Q: The target is a hemerythrin-like domain-containing protein from Noviherbaspirillum.

Target sequence: MLNTTWPSDEPLGVIALDRLHDDLFGMLDKLSSAQDHEFGNGYIALVQQMEHAFETEERWMEEMDFQSLKVHREQHARVLGALHNVNCRVMNGELGVGREVVRELLPQWFAFHISTMDATLARSMQTMTARAAGIPHPAAAEPLGPH

Starting binder: MSELIRKLVERLRENLDNIPEVFEEVKRRGISEEEIIEFAKALRDEYKRTGDLRYWKALGELQYYASENASEEVREFLADVNMEFLDLYFERLD

Backbone model:
Amino acid sequence: MLNTTWPSDEPLGVIALDRLHDDLFGMLDKLSSAQDHEFGNGYIALVQQMEHAFETEERWMEEMDFQSLKVHREQHARVLGALHNVNCRVMNGELGVGREVVRELLPQWFAFHISTMDATLARSMQTMTARAAGIPHPAAAEPLGPH
Amino acid sequence: MSELIRKLVERLRENLDNIPEVFEEVKRRGISEEEIIEFAKALRDEYKRTGDLRYWKALGELQYYASENASEEVREFLADVNMEFLDLYFERLD
């Protein structure tokens, strides 16, 4: 499939990381079509899952002594702070703001974040996994989709 | 700002549906790290001026290009610009 909307929504090749991303996109998809009475709770659940995903990524980066941890963690913190501010507006009845964030902002931000920062993390994780198992690993093992 | 980047930004200003075409040309020609930085700054300025989220989409295409073609320092600069878009987006909501 040709994807002209987001430059990188393909798997990164690390199962645990790809599962975190799949869960988040699944929640975004559900929330983007949620009824008004479900939206507030769904938004909170999405933010909580993002916090979980980011904490998991940061824990991996800490265990790896990953060089870009500081910048990666800062980007996570900045987007979460913005999402918590939006949650306050959603709780005050501004569902339109929350819906725009879910439908427009977050899919764009995730696609970019995954294709840049998480892709680098995934490559480092693959290298470390292959080295620990004693298996030679290609330096650029990131298959692009068939398109 | 280089002549190439000025031209590409103008093509986006004329019609943001040109994003795929512009970034196909970026891939084909290759652009320098200095040009990547200039392009990111121009996209930020256009987003600030227009509020059009498609300039954020264009930044994402540039970040993807940089992930394959630029140093970590340049990629980190683009991540900072991405965060500026986030800030500007929320300023607009008020």
């Amino acid at each position: 499939m040709l994807n002209t909307t987001w430059p990188s929504d393909e798997p990164l090749g690390v199962i645990a990381l790809d599962r975190l991303h799949d869960d988040l996109f699944g929640m975004l998809d559900k929330l983007s079509s949620a009824q008004d009475h479900e939206f507030g709770n769904g938004y909170i659940a999405l933010v909580q899952q993002m916090e979980h995903a980011f904490e998991t990524e940061e824990r991996w980066m800490e265990e790896m002594d990953f060089q870009s941890l500081k910048v990666h963690r800062e980007q996570h913190a900045r987007v979460l702070g913005a999402l918590h501010n939006v949650n306050c507006r959603v709780m005050n009845g501004e569902l339109g703001v929350g819906r725009e964030v879910v439908r427009e902002l977050l899919p764009q931000w995730f696609a970019f974040h995954i294709s840049t920062m998480d892709a680098t993390l995934a490559r480092s994780m693959q290298t470390m996994t292959a080295r620990a198992a004693g298996i030679p690993h290609p330096a650029a093992a990131e298959p692009l989709g068939p398109h | 700002m280089s002549e190439l980047i000025r031209k590409l930004v103008e093509r986006l200003r004329e019609n943001l549906d040109n994003i795929p075409e512009v970034f196909e040309e970026v891939k084909r020609r290759g652009i320098s790290e200095e040009e990547i930085i200039e392009f990111a700054k121009a996209l930020r300025d256009e987003y600030k001026r227009t509020g059009d989220l498609r300039y954020w989409k264009a930044l994402g295409e540039l970040q993807y290009y940089a992930s394959e073609n630029a140093s970590e320092e340049v990629r980190e600069f683009l991540a900072d610009v991405n965060m500026e878009f986030l800030d500007l987006y929320f300023e607009r909501l008020d």

A: All structures and effects on binding here are computed predictions, not laboratory measurements.

Q: Does the binder mutation L86->E leave the target bound more firmly?

A: No, less firmly, by prediction. Neither version settles into a reliable pose, so contacts cannot explain this helix 5 change. The starting binder remains the working design.

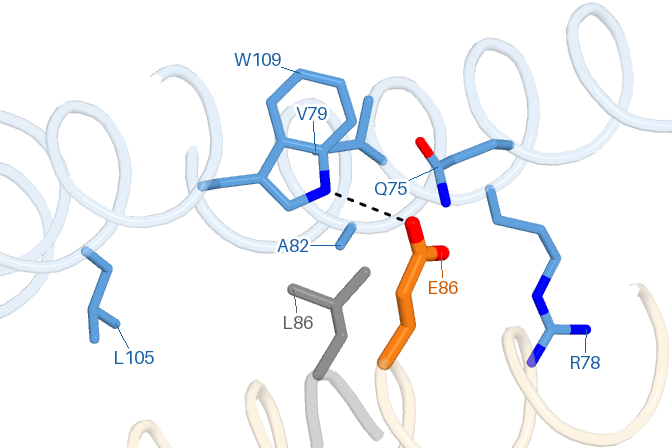
L86->E is shown with the old side chain gray, the new one orange, and target residues including V79, L105 and W109 blue. In every panel, a dashed line is a polar contact in that particular model; the text counts only contacts that most of the models share.

Q: Should I expect Y89->L with L93->E to change binding?

A: Expect a change for the worse. Both sit in helix 5, but the binder's placement is still too uncertain to say why. Neither is kept.

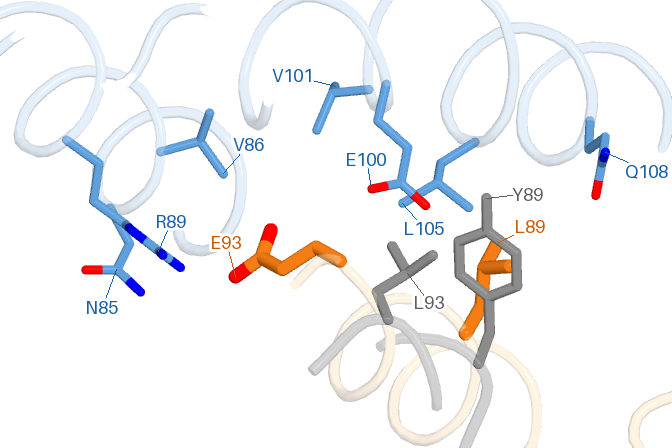
Y89->L and L93->E appear with target R89, E100 and V101, the old binder overlaid on the new pose.

Q: Does Y64->K improve on the working design?

A: Yes, predicted binding improves greatly, and the mutation is kept. The binder now has a credible pose, with this helix 4 lysine just grazing target T5. So light a contact hardly explains the gain.

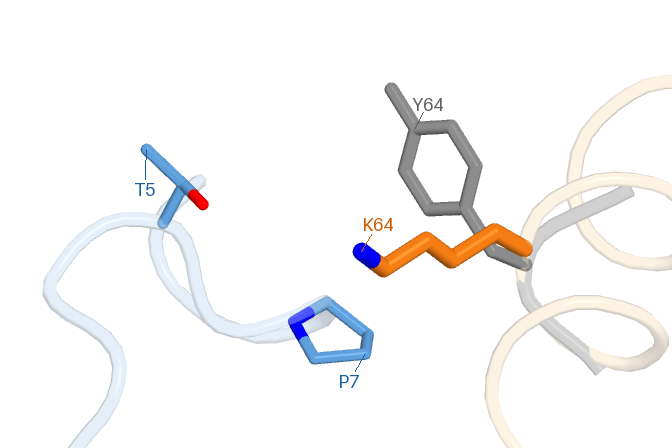
Y64->K appears with target T5 and P7, the old binder overlaid on the new pose.

Q: Is my colleague right that L78->F binds more poorly?

A: Yes, according to the prediction, so it is dropped. Leucine and phenylalanine both rest against target F112 from helix 5. The ring finds no new partner, and its bulk may fit less well.

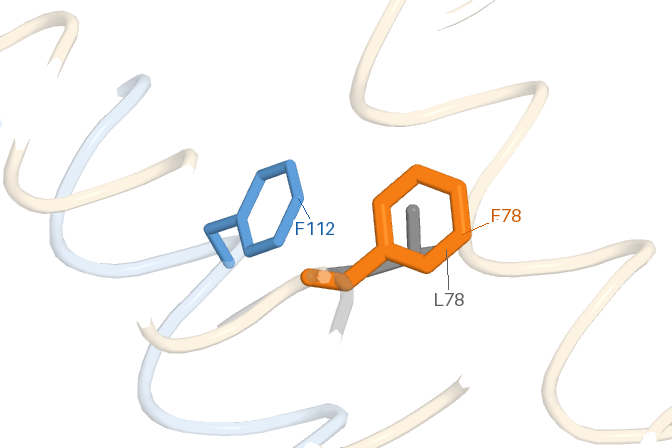
L78->F is shown with target F112.

Q: Do A79->F and L86->F together hold the target more firmly?

A: Yes, far more firmly as modelled, and both join the working design. In helix 5, position 79 trades target T116 and M117 for Q75, F112 and H113. Position 86 trades target V79 for A82, keeping L105 and W109. The pose shifts, and binder W56 gains a hydrogen bond to the backbone of target E104. The rings plausibly cover this largely nonpolar surface better, though neither can take sole credit.

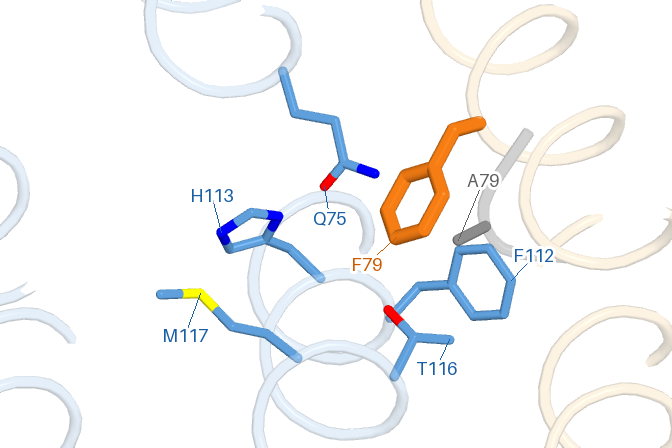
A79->F is shown with target Q75, F112, H113, T116 and M117.

Q: Should G60->F leave binding intact, or change it?

A: Predicted binding becomes much worse, so glycine stays. In helix 4, it only brushes target Q108, whereas phenylalanine presses on target A111. Binder W56 loses its hydrogen bonds to target E104 and Q108, suggesting that the bulk prevents close approach.

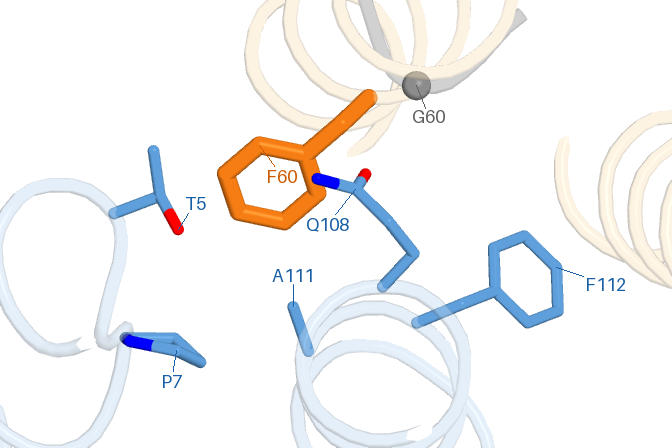
G60->F is shown with target Q108, A111 and F112.

Q: Does the version with R75->Y and L93->M bind better?

A: No, computed binding declines sharply, and both helix 5 mutations are dropped. Arginine lies against target F112 and T116, while tyrosine hydrogen-bonds to target T120 and the T116 backbone. Methionine keeps target V97 but loses R89. The pose shifts and binder W56 loses both hydrogen bonds, which may outweigh the new ones.

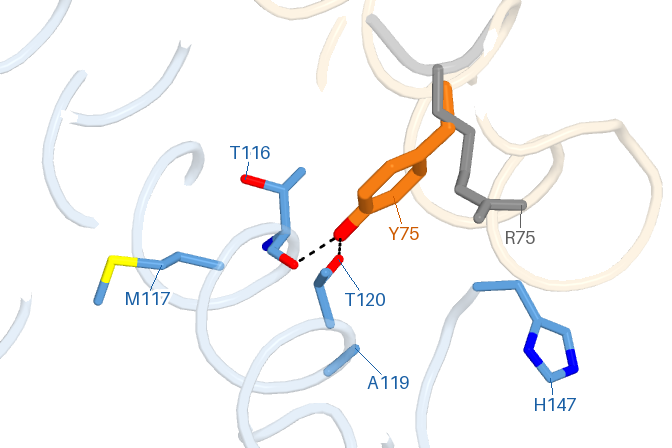
R75->Y appears with target T116 and T120, the old binder overlaid on the new pose.

Q: My colleague suspects S67->D with L93->F weakens binding. Is that so?

A: Yes, greatly, in the prediction, so neither is kept. Position 67 in helix 4 moves its faint contacts from target F112 and S115 to T116 and T120. Position 93 leaves target R89 and V97 for E100. The binder shifts, again losing its W56 hydrogen bonds, and either mutation could be responsible.

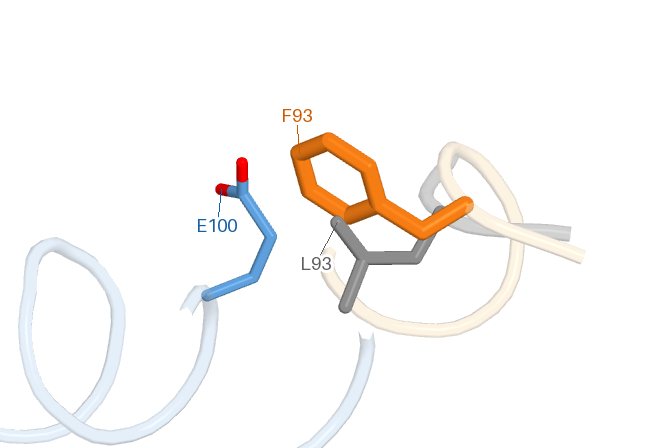
L93->F appears with target E100, the old binder overlaid on the new pose.

Q: Does F86->Y give a firmer hold?

A: No, the modelled hold is far weaker, so phenylalanine stays. Tyrosine keeps target A82 and L105 but loses W109, and binder Y89 loses target V101. The added hydroxyl probably suits this nonpolar patch poorly.

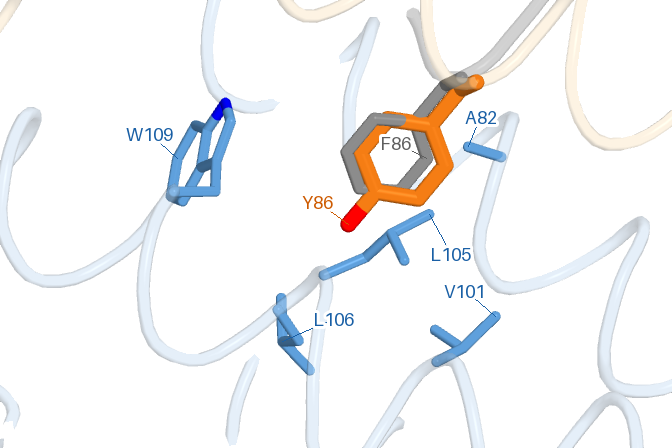
F86->Y is shown with target A82, L105 and W109.

Q: Should I expect a change from K7->R with F79->H?

A: Expect one for the better, and both enter the working design. Position 7 in helix 1 has no lasting target contact either way. Histidine retains target Q75, F112 and H113, adds M117 and hydrogen-bonds to T116. A ring that also offers a polar bond is the likelier cause, although this round does not isolate it.

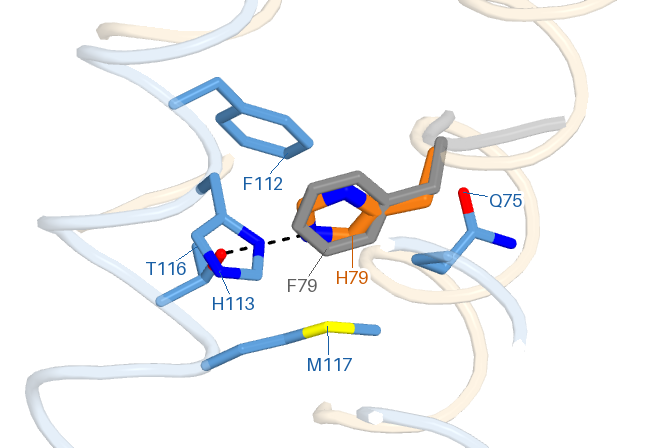
F79->H is shown with target Q75, F112, H113, T116 and M117.

Q: Is binding improved by W56->N with R75->F?

A: No, it is predicted to decline, and both are dropped. Asparagine still hydrogen-bonds to target E104 and Q108, but lacks tryptophan's packing against L105, Q108 and W109. Position 75 keeps target F112 and T116, while binder S67 and H79 lose hydrogen bonds. Losing the broad tryptophan ring may matter, but the mutations are not separated.

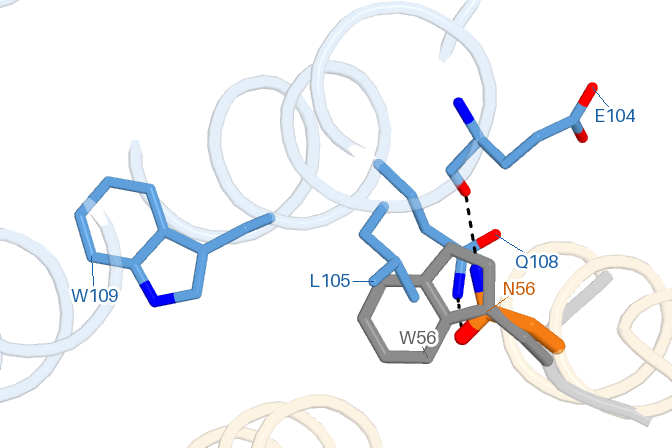
W56->N is shown with target E104, L105, Q108 and W109.

Q: Does G60->Y bind more poorly, as my colleague thinks?

A: Yes, far more poorly as computed, so it is not kept. Tyrosine reaches target A111 and F112, the pose shifts, and hydrogen bonds to target E104 and S115 disappear. As with phenylalanine, there seems to be too little room for a ring.

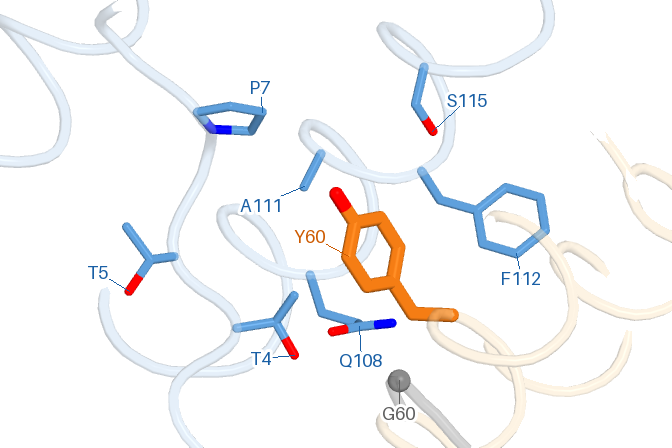
G60->Y is shown with target Q108, A111, F112 and S115.

Q: Is the target held more firmly with K64->L and Y89->F?

A: No, far less firmly by prediction, and both are dropped. In the working design, K64 rests on target P7, while Y89 hydrogen-bonds to target E100 and lies against V101 and L105. The variant gives up a charge and a hydroxyl, and has no dependable pose to show which matters.

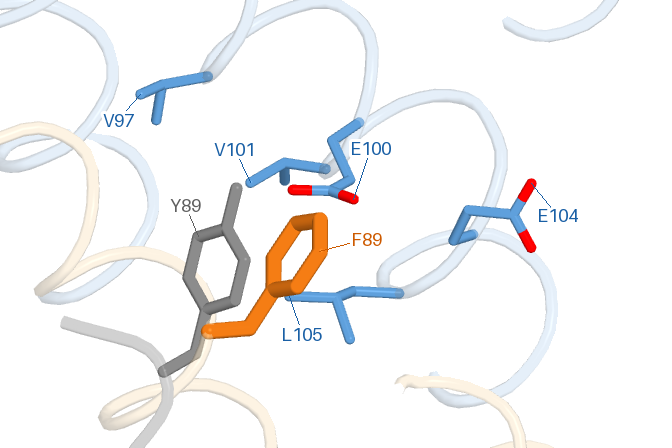
Y89->F appears with target E100, V101 and L105, the variant overlaid on the earlier pose.

Q: Should K64->A alone leave binding intact, or change it?

A: Expect it to become much worse, so lysine stays. Removing the side chain that meets target P7 is enough to leave the pose uncertain. Tyrosine, leucine and alanine here all accompany uncertain poses, suggesting that lysine's charge or flexible reach matters.

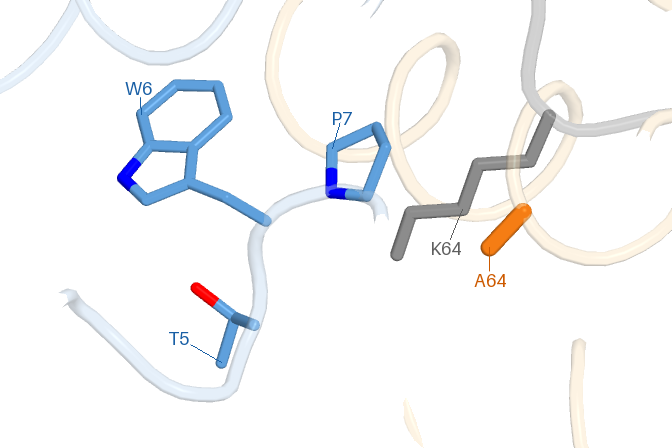
K64->A is shown with target T5, W6 and P7.

Q: Does F86->I improve binding over the working design?

A: No, predicted binding falls steeply, and it is dropped. Isoleucine keeps target L105 but loses A82 and W109, and hydrogen bonds to target E104, S115 and T116 go too. The shorter, branched side chain probably cannot fill the ring's space.

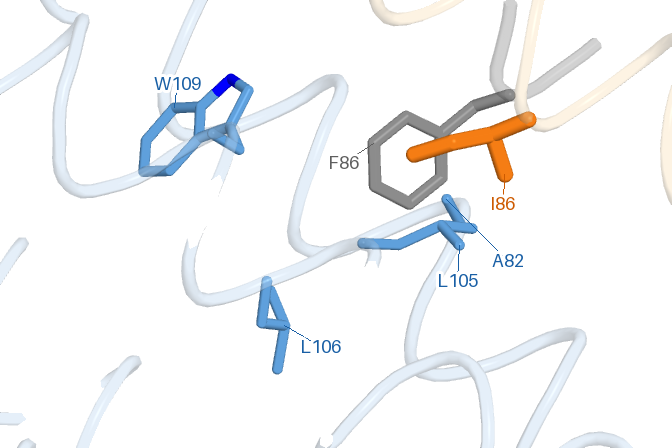
F86->I is shown with target A82, L105 and W109.

Q: Is my colleague right to think K57->Q with D94->Y binds more poorly?

A: Yes, modelled binding is far poorer, and neither is kept. Binder K57 in helix 4 and D94 in the terminal loop form salt bridges with target E104 and R89, respectively. Glutamine merely skims target N3 and Q108, tyrosine leans on R89, and the pose shifts. The lost charge pairs are a plausible cause, though their shares are unknown.

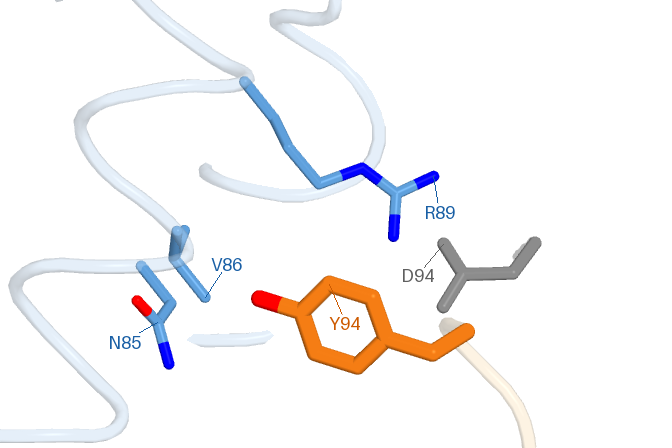
D94->Y is shown with target N85, V86 and R89.

Q: Which design is best overall?

A: The one carrying K7->R, Y64->K, A79->H and L86->F. It has a confidently modelled interface and is predicted to bind far better than the start.

Final sequence: MSELIRRLVERLRENLDNIPEVFEEVKRRGISEEEIIEFAKALRDEYKRTGDLRYWKALGELQKYASENASEEVREFLHDVNMEFFDLYFERLD

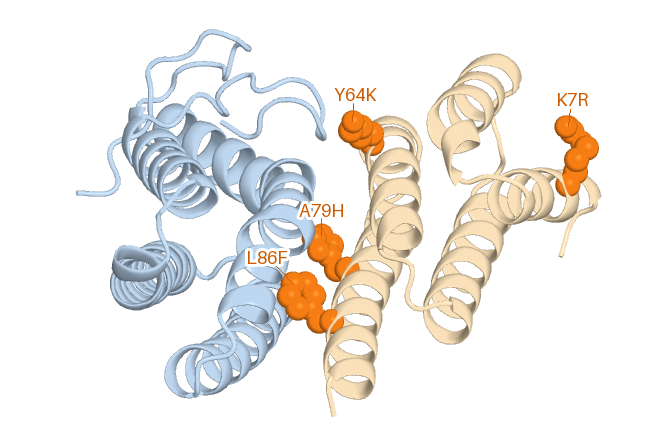
The final complex shows the target pale blue, the binder pale orange, and side chains that differ from the start as orange spheres.

Q: What does this target want from a binder?

A: The predictions favor an interface built on binder helices 4 and 5. Single mutations give the clearest evidence: lysine at 64 near target P7, phenylalanine at 86 against target A82, L105 and W109, leucine at 78 against target F112, and glycine rather than a ring at 60.

Paired mutations more tentatively support histidine at 79, tryptophan at 56 and tyrosine at 89, rings that combine packing with hydrogen bonds. They also support keeping binder K57 and D94 opposite target E104 and R89, along with binder S67, R75 and L93.

The predictions disfavor aromatic bulk at 60 or 78, a polar or beta-branched side chain at 86, and replacing K64. They also caution against new contacts that come at the cost of binder W56's hydrogen bonds.